# Minibinder variants against a Nonomuraea anti-sigma regulatory factor

The target is an anti-sigma regulatory factor (Ser/Thr protein kinase) from Nonomuraea.

Target sequence: MPLRCAITADLSLLRSRLHAFALSSGFSGERANDLIIAINEAAANILEHGTGSGVLTARRDAHGIWVEIVEPGGTLTADHLPPSDPPASAVRGFGLWIIRRLCDVVTVDHPDGHPRLRVHMSDTT

Starting binder sequence: MVDVKEVIKAKLSELGVDPKYVEAIADVILRHVKISAGDNEEKALREADDYVNLYVPYFIKLFEEQ

In silico complex, binder last:
């Protein structure tokens, strides 16, 4: 069953729901934690740099989990995604780099003019 | 007053994190704790524990690959 929830400052609730979803979708504990790390970084960016709100949906496919985050009124674009190699200072810009490192697909588009971050994490490394 | 960063650093050391990375990892975790817990000390300590347990295995693996 798909997951849908709001992104709020209650990141602990978000992490708990994602953990349950990932395990019920067949992820190992390690992959479930990797997904939670990736999504926590995305949510933190919205809370710290963005509008402070967003909508997350997640669904299982044949090979892993898709997560989509839409931030109404946000400013994220595909140009903000770092290259595959980290910048010289990996600490700065770290969250998006972590997402790219953990997820096998990372894209940004703008349905209806609002940024949508889409990530796919395979159920194997 | 509880210093959440020092609590995080103590937890990292207990988990065997290489001392040379403790400060940097604690800064990453503290950022997330401040976003989710704000100034609520009890919530900050719970969030710090959750983040340490979640992120430390990933960071250990990442730094071993470097």
């Amino acid at each position: 069953m798909p997951l849908r929830c709001a992104i709020t400052a209650d990141l602990s609730l978000l992490r708990s729901r994602l953990h349950a979803f990932a395990l019920s979708s067949g992820f190992s504990g390690e992959r479930a934690n990797d997904l939670i790390i990736a999504i926590n970084e995305a949510a933190a960016n919205i809370l710290e740099h963005g509008t402070g709100s967003g909508v997350l949906t997640a669904r299982r496919d044949a090979h892993g989990i898709w997560v989509e985050i839409v931030e109404p009124g946000g400013t994220l674009t595909a140009d903000h995604l770092p290259p595959s190699d980290p910048p010289a200072s990996a600490v700065r810009g770290f969250g998006l780099w972590i997402i790219r490192r953990l997820c096998d697909v990372v894209t940004v588009d703008h349905p209806d003019g609002h940024p949508r971050l889409r990530v796919h994490m395979s159920d194997t490394t | 007053m509880v210093d959440v960063k020092e609590v995080i650093k103590a937890k990292l050391s207990e988990l065997g994190v290489d001392p040379k990375y403790v400060e940097a990892i604690a800064d990453v975790i503290l950022r997330h704790v401040k976003i989710s817990a704000g100034d609520n000390e009890e919530k900050a300590l719970r969030e710090a524990d959750d983040y340490v347990n979640l992120y430390v295995p990933y960071f250990i693996k990442l730094f071993e690959e470097q």

All structures and binding effects described here are computed predictions, not measurements.

## Binder helices 2 and 3 against the target's helices

The starting binder is the first baseline, the design to beat. What does L54->V, in its helix 3, do?

The predicted effect is negative. L54 rests against target N33, I36 and I37. Valine keeps I37 and makes a backbone hydrogen bond to N33, but loses I36. The shorter side chain probably covers this largely nonpolar patch less well.

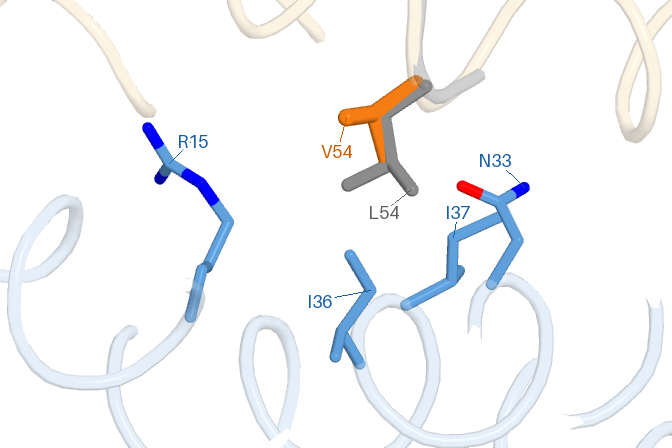
Binder L54->V near target N33, I36 and I37, with the old side chain gray, the new one orange and target residues blue. Only one of the repeated predictions is pictured each time, with dashes for its possible hydrogen bonds; the text follows the consensus of the predictions, so the two can differ.

How does the binder fare with R31->T and H32->N in helix 2, together with L54->H?

It underperforms in silico. In the baseline, R31 forms salt bridges with target E41 and E48 and a hydrogen bond with N45, while binder H32 hydrogen-bonds to target E41. The variant cannot be placed reliably. Shorter polar side chains and the loss of leucine could each contribute.

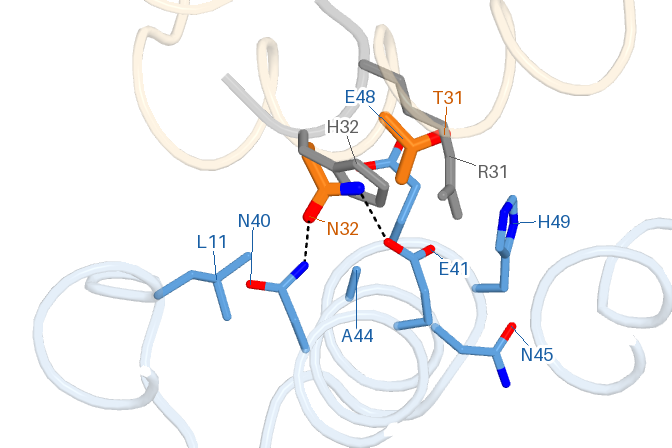
Binder R31->T and H32->N near target E41, N45 and E48.

What happens with binder L54->Q alone?

The predicted effect is negative, and the starting baseline stays. No dependable bound arrangement emerges, so the new contacts are unknown. Glutamine has enough length, but its polar amide is presumably a poor substitute for leucine against target I36 and I37.

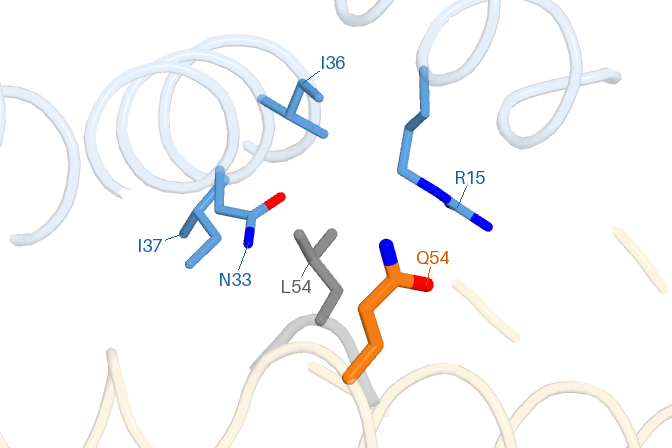
Binder L54->Q beside target N33, I36 and I37.

What comes of combining binder R31->E with L62->I and E65->K near the end of helix 3?

The predicted effect is neutral, and the mutations are not kept. I62 lies against target W97 and R101 as leucine does, while K65 gives up the salt bridge to target R101. Binder E31 sits against the like-charged target E48. Meanwhile, binder H32 gains packing with target E41 and A44 and a hydrogen bond to E48, which may offset the lost charge pairs.

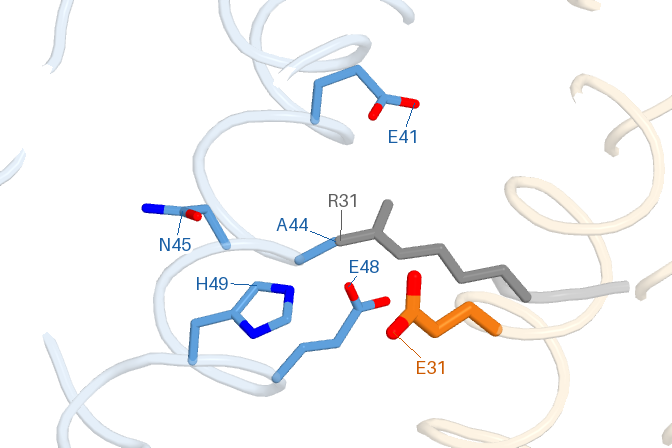
Binder R31->E near target E41, A44 and E48.

How do E47->Q, L54->F and K61->E, all in binder helix 3, compare with the baseline?

This design underperforms by a wide margin in silico. Baseline E47 and K61 form salt bridges with target R15 and E30, respectively. The variant's placement is uncertain, but it removes one charge, reverses the other and puts a bulky ring at position 54. Lost attraction, repulsion and crowding are all plausible causes.

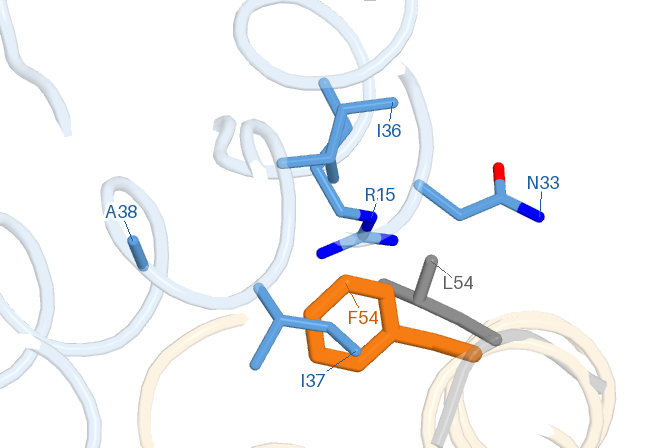
Binder L54->F, overlaid on the baseline's pose, with target N33, I36 and I37.

Does I35->L, in binder helix 2, make a difference?

The design performs about the same in silico, so I35 stays. Isoleucine contacts target A44 and L47, and leucine keeps both while also reaching E48. This spot appears to accept either branching pattern in a nonpolar side chain of this size.

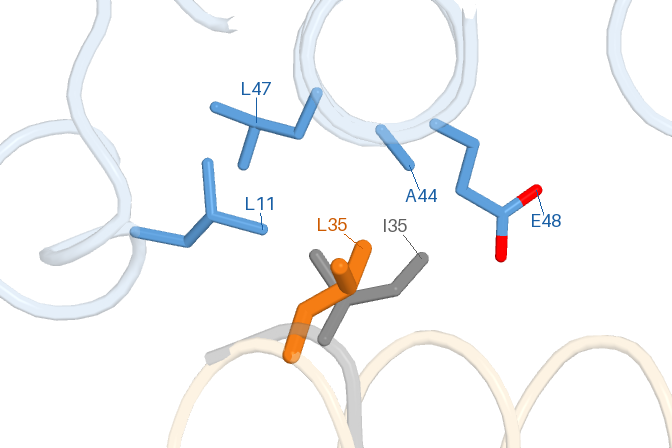
Binder I35->L beside target A44, L47 and E48.

What follows from Y55->R in binder helix 3?

The predicted effect is strongly negative. Tyrosine lies against target I37 and E41 and hydrogen-bonds to E41, whereas the arginine variant has no trustworthy bound model. Arginine could in principle pair with glutamate, so the result suggests that charge cannot replace the fit of the ring and its hydroxyl.

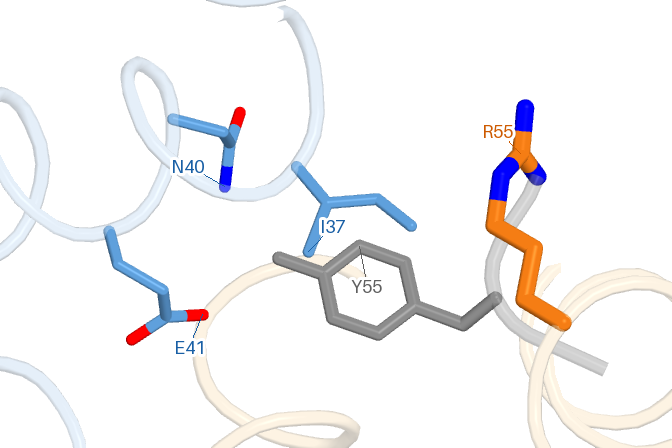
Binder Y55->R with target I37, N40 and E41.

## Binder helix 2 and the edges of the site

What is the effect of A24->E in binder helix 2?

The design outperforms the baseline in silico and takes its place. Alanine makes no consistent contact, while the longer glutamate reaches target A90. No salt bridge appears, so added reach at the edge of the site is a likelier explanation than charge pairing.

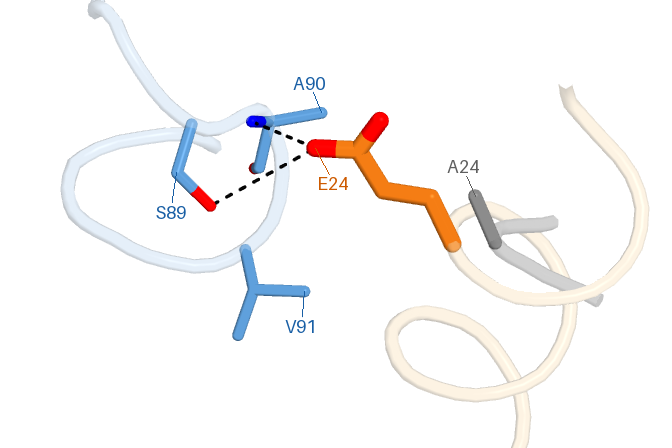
Binder A24->E near target S89, A90 and V91.

With E24 in place, how do binder S36->M in helix 2 and K61->Y in helix 3 fare?

Their predicted effect is large and negative, and neither is kept. The small S36 sits against target L11, and K61 pairs with target E30. The variant cannot be positioned with confidence. Methionine may crowd its surroundings and tyrosine cannot form the salt bridge, but their effects cannot be separated.

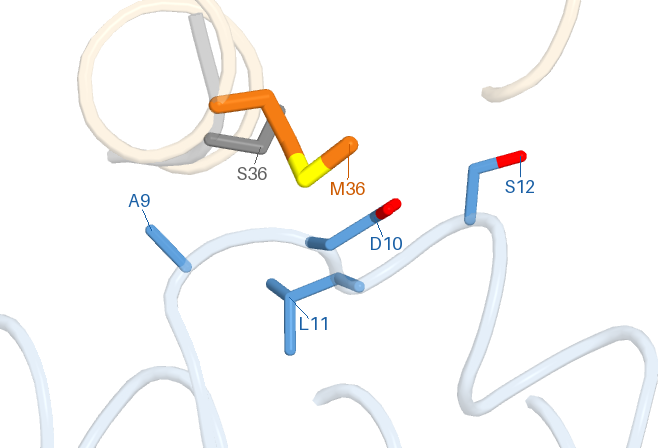
Binder S36->M beside target A9, D10, L11 and S12.

What does V28->Y do in binder helix 2?

Its predicted effect is positive, and Y28 joins the baseline. Valine touches only target F94. Tyrosine keeps that contact, extends to target I98 and E41, and hydrogen-bonds to E41. A ring tipped with a hydroxyl seems well suited to a place where nonpolar surface adjoins an acidic group.

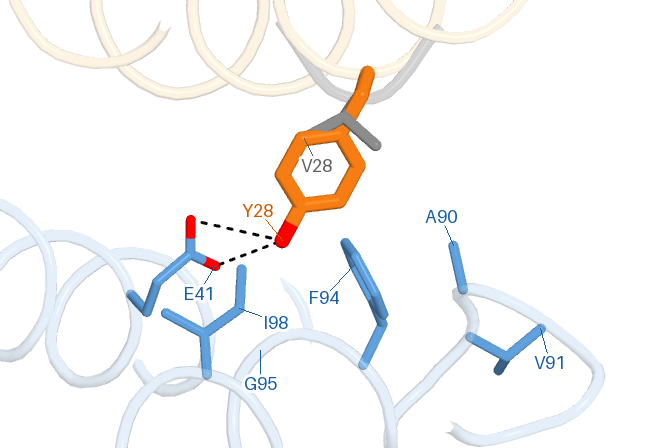
Binder V28->Y with target E41, F94 and I98.

One helical turn along, how does binder R31->Y compare?

It comes out about level in silico and is not adopted. In this baseline, R31 lies against target E48 and forms a salt bridge with it. Tyrosine preserves the packing and offers a hydrogen bond instead, apparently an even exchange.

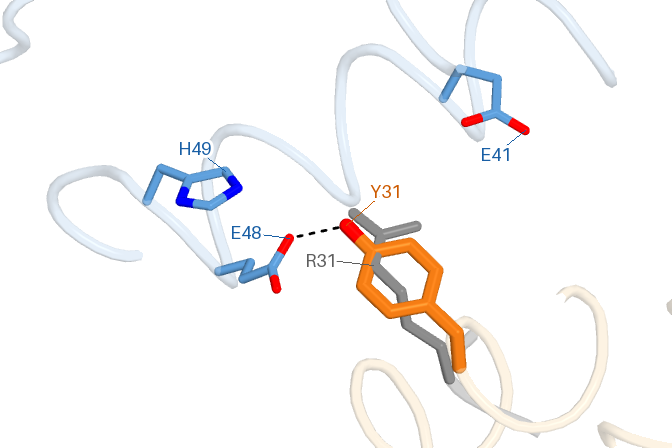
Binder R31->Y near target E41, E48 and H49.

What about R31->K at the same binder position?

The predicted effect is neutral, so arginine remains. Lysine keeps the positive charge but only grazes target E48 and A90, while binder Y55 gains a hydrogen bond to target N40. Together with the tyrosine and glutamate designs, this suggests that a salt bridge from position 31 is dispensable.

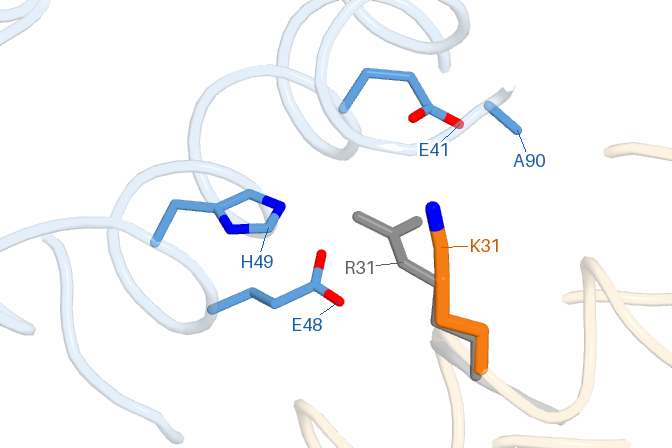
Binder R31->K near target E48 and A90.

## Binder helix 3 and its neighbors on helix 2

What results from pairing I25->T in binder helix 2 with Y51->L in helix 3?

The pair outperforms the baseline in silico, and both mutations carry forward. Position 25 has no lasting target contact either way. Y51 packs against and hydrogen-bonds to target R15 and N40, which leucine only brushes. Elsewhere, binder Y55 and Y58 gain hydrogen bonds to target N40 and R101, respectively, and binder H32 settles against target E41, though binder F59 leaves target F94. A smaller residue at 51 may let its neighbors seat better, but neither mutation is tested alone.

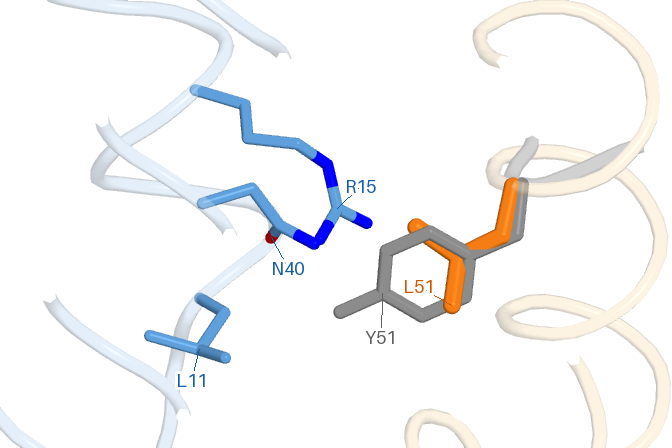
Binder Y51->L with target L11, R15 and N40.

How does the binder respond to T25->I and H32->R in helix 2, plus N53->R in helix 3?

It underperforms in silico, leaving the baseline unchanged. Positions 25 and 53 make no stable target contact before or after. R32 trades histidine's hydrogen bond and packing with target E41 for a salt bridge, and binder S36 gains a hydrogen bond to the backbone of target A9. Histidine may fit better, but the contacts do not clearly explain the decline.

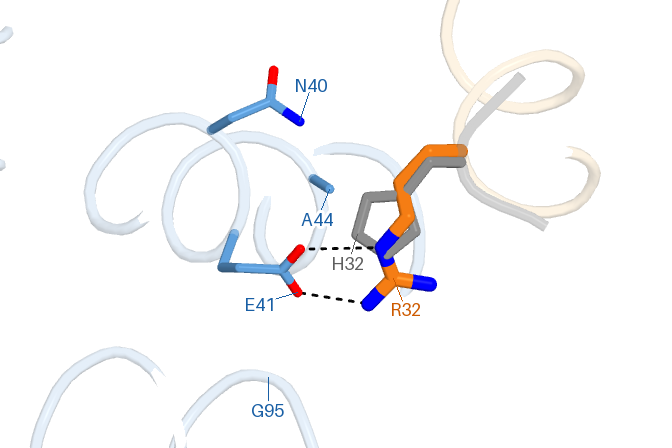
Binder H32->R near target N40, E41 and A44.

What do M1->G at the binder's N terminus and Y58->F and F63->Y in helix 3 do together?

The predicted effect is positive, and all three enter the baseline. Positions 1 and 63 do not engage the target steadily in either design. Y58 contacts target I37, I98 and L102 and hydrogen-bonds to R101; F58, lacking the hydroxyl, rests against I98, R101 and L102. Binder F59 and L62 both pick up target F94, and L62 lets go of target R101. Better nonpolar packing may be responsible, though no single mutation can be credited.

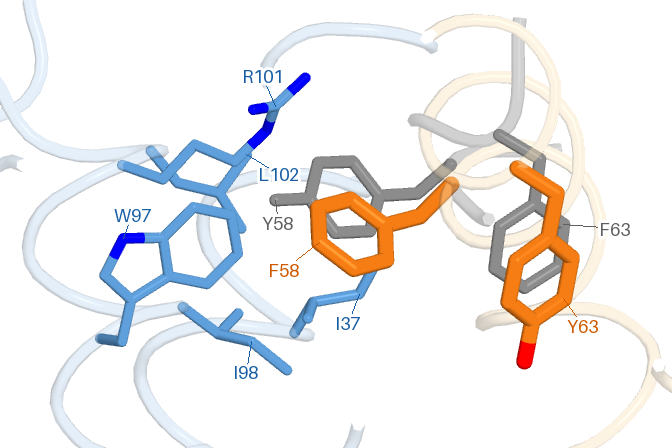
Binder Y58->F and F63->Y with target I98, R101 and L102.

Where do binder E24->L in helix 2 and Y55->Q in helix 3 leave the design?

It underperforms in silico and is set aside. L24 loses the contact that E24 now makes with target S89. Q55 only skims target I37 and N40, without tyrosine's hydrogen bonds to N40 and E41, and binder H32 loses its packing against target E41. New hydrogen bonds from binder R31 to target N45 and from binder S36 to the target A9 backbone apparently do not compensate.

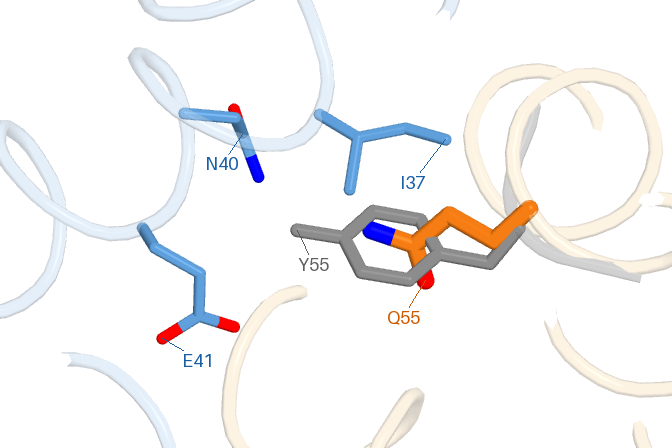
Binder Y55->Q beside target I37, N40 and E41.

What does E65->Y do near the binder's C terminus?

The predicted effect is neutral, and E65 stays. Glutamate forms a salt bridge with target R101, while tyrosine finds no regular partner. The bridge probably contributes little, as is common for charge pairs exposed to water.

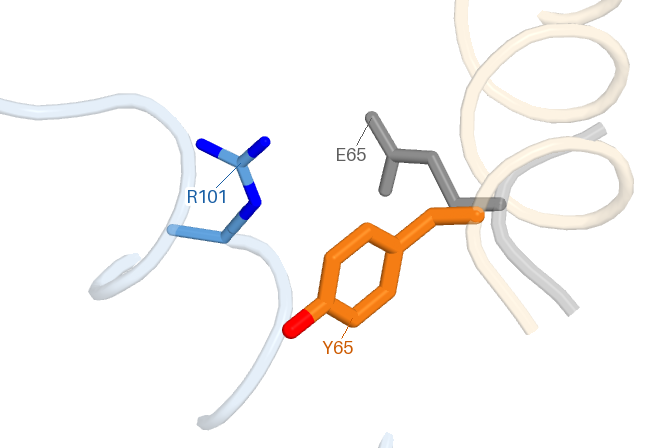
Binder E65->Y with target R101.

## The interface as a whole

The best design overall carries M1->G, A24->E, I25->T, V28->Y, Y51->L, Y58->F and F63->Y. It far outperforms the starting binder in silico, and its interface is predicted with confidence.

Final binder sequence: GVDVKEVIKAKLSELGVDPKYVEETADYILRHVKISAGDNEEKALREADDLVNLYVPFFIKLYEEQ

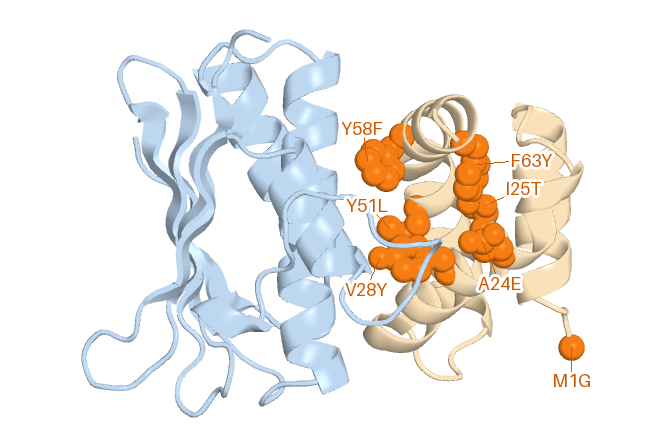
The final complex, with the target pale blue, the binder pale orange and side chains that differ from the start as orange spheres.

The predictions favor a binder that covers the target's nonpolar helical surface while offering hydrogen bonds to target E41. Tyrosines at binder positions 28 and 55 do both, supported by H32. Leucine is preferred at 54, against target I36 and I37. Binder F58, F59 and L62 supply nonpolar cover for target F94, W97, I98 and L102, and either isoleucine or leucine serves at 35.

Around this core, the predictions favor glutamate over alanine at binder position 24, within reach of the target loop around S89. Leucine at 51 and phenylalanine at 58 are supported only in combination with other mutations. The best model also has a small S36 against target L11, acidic E47 and D50 paired with target R15, and basic K61 paired with target E30, though their individual worth is untested. Binder positions 31 and 65 appear more forgiving.

The predictions argue most directly against valine or glutamine at binder position 54 and arginine at 55. Combinations that replace H32, enlarge S36, remove the positive charge at 61 or put glutamine at 55 also underperform in silico, so those mutations are best avoided unless tested separately.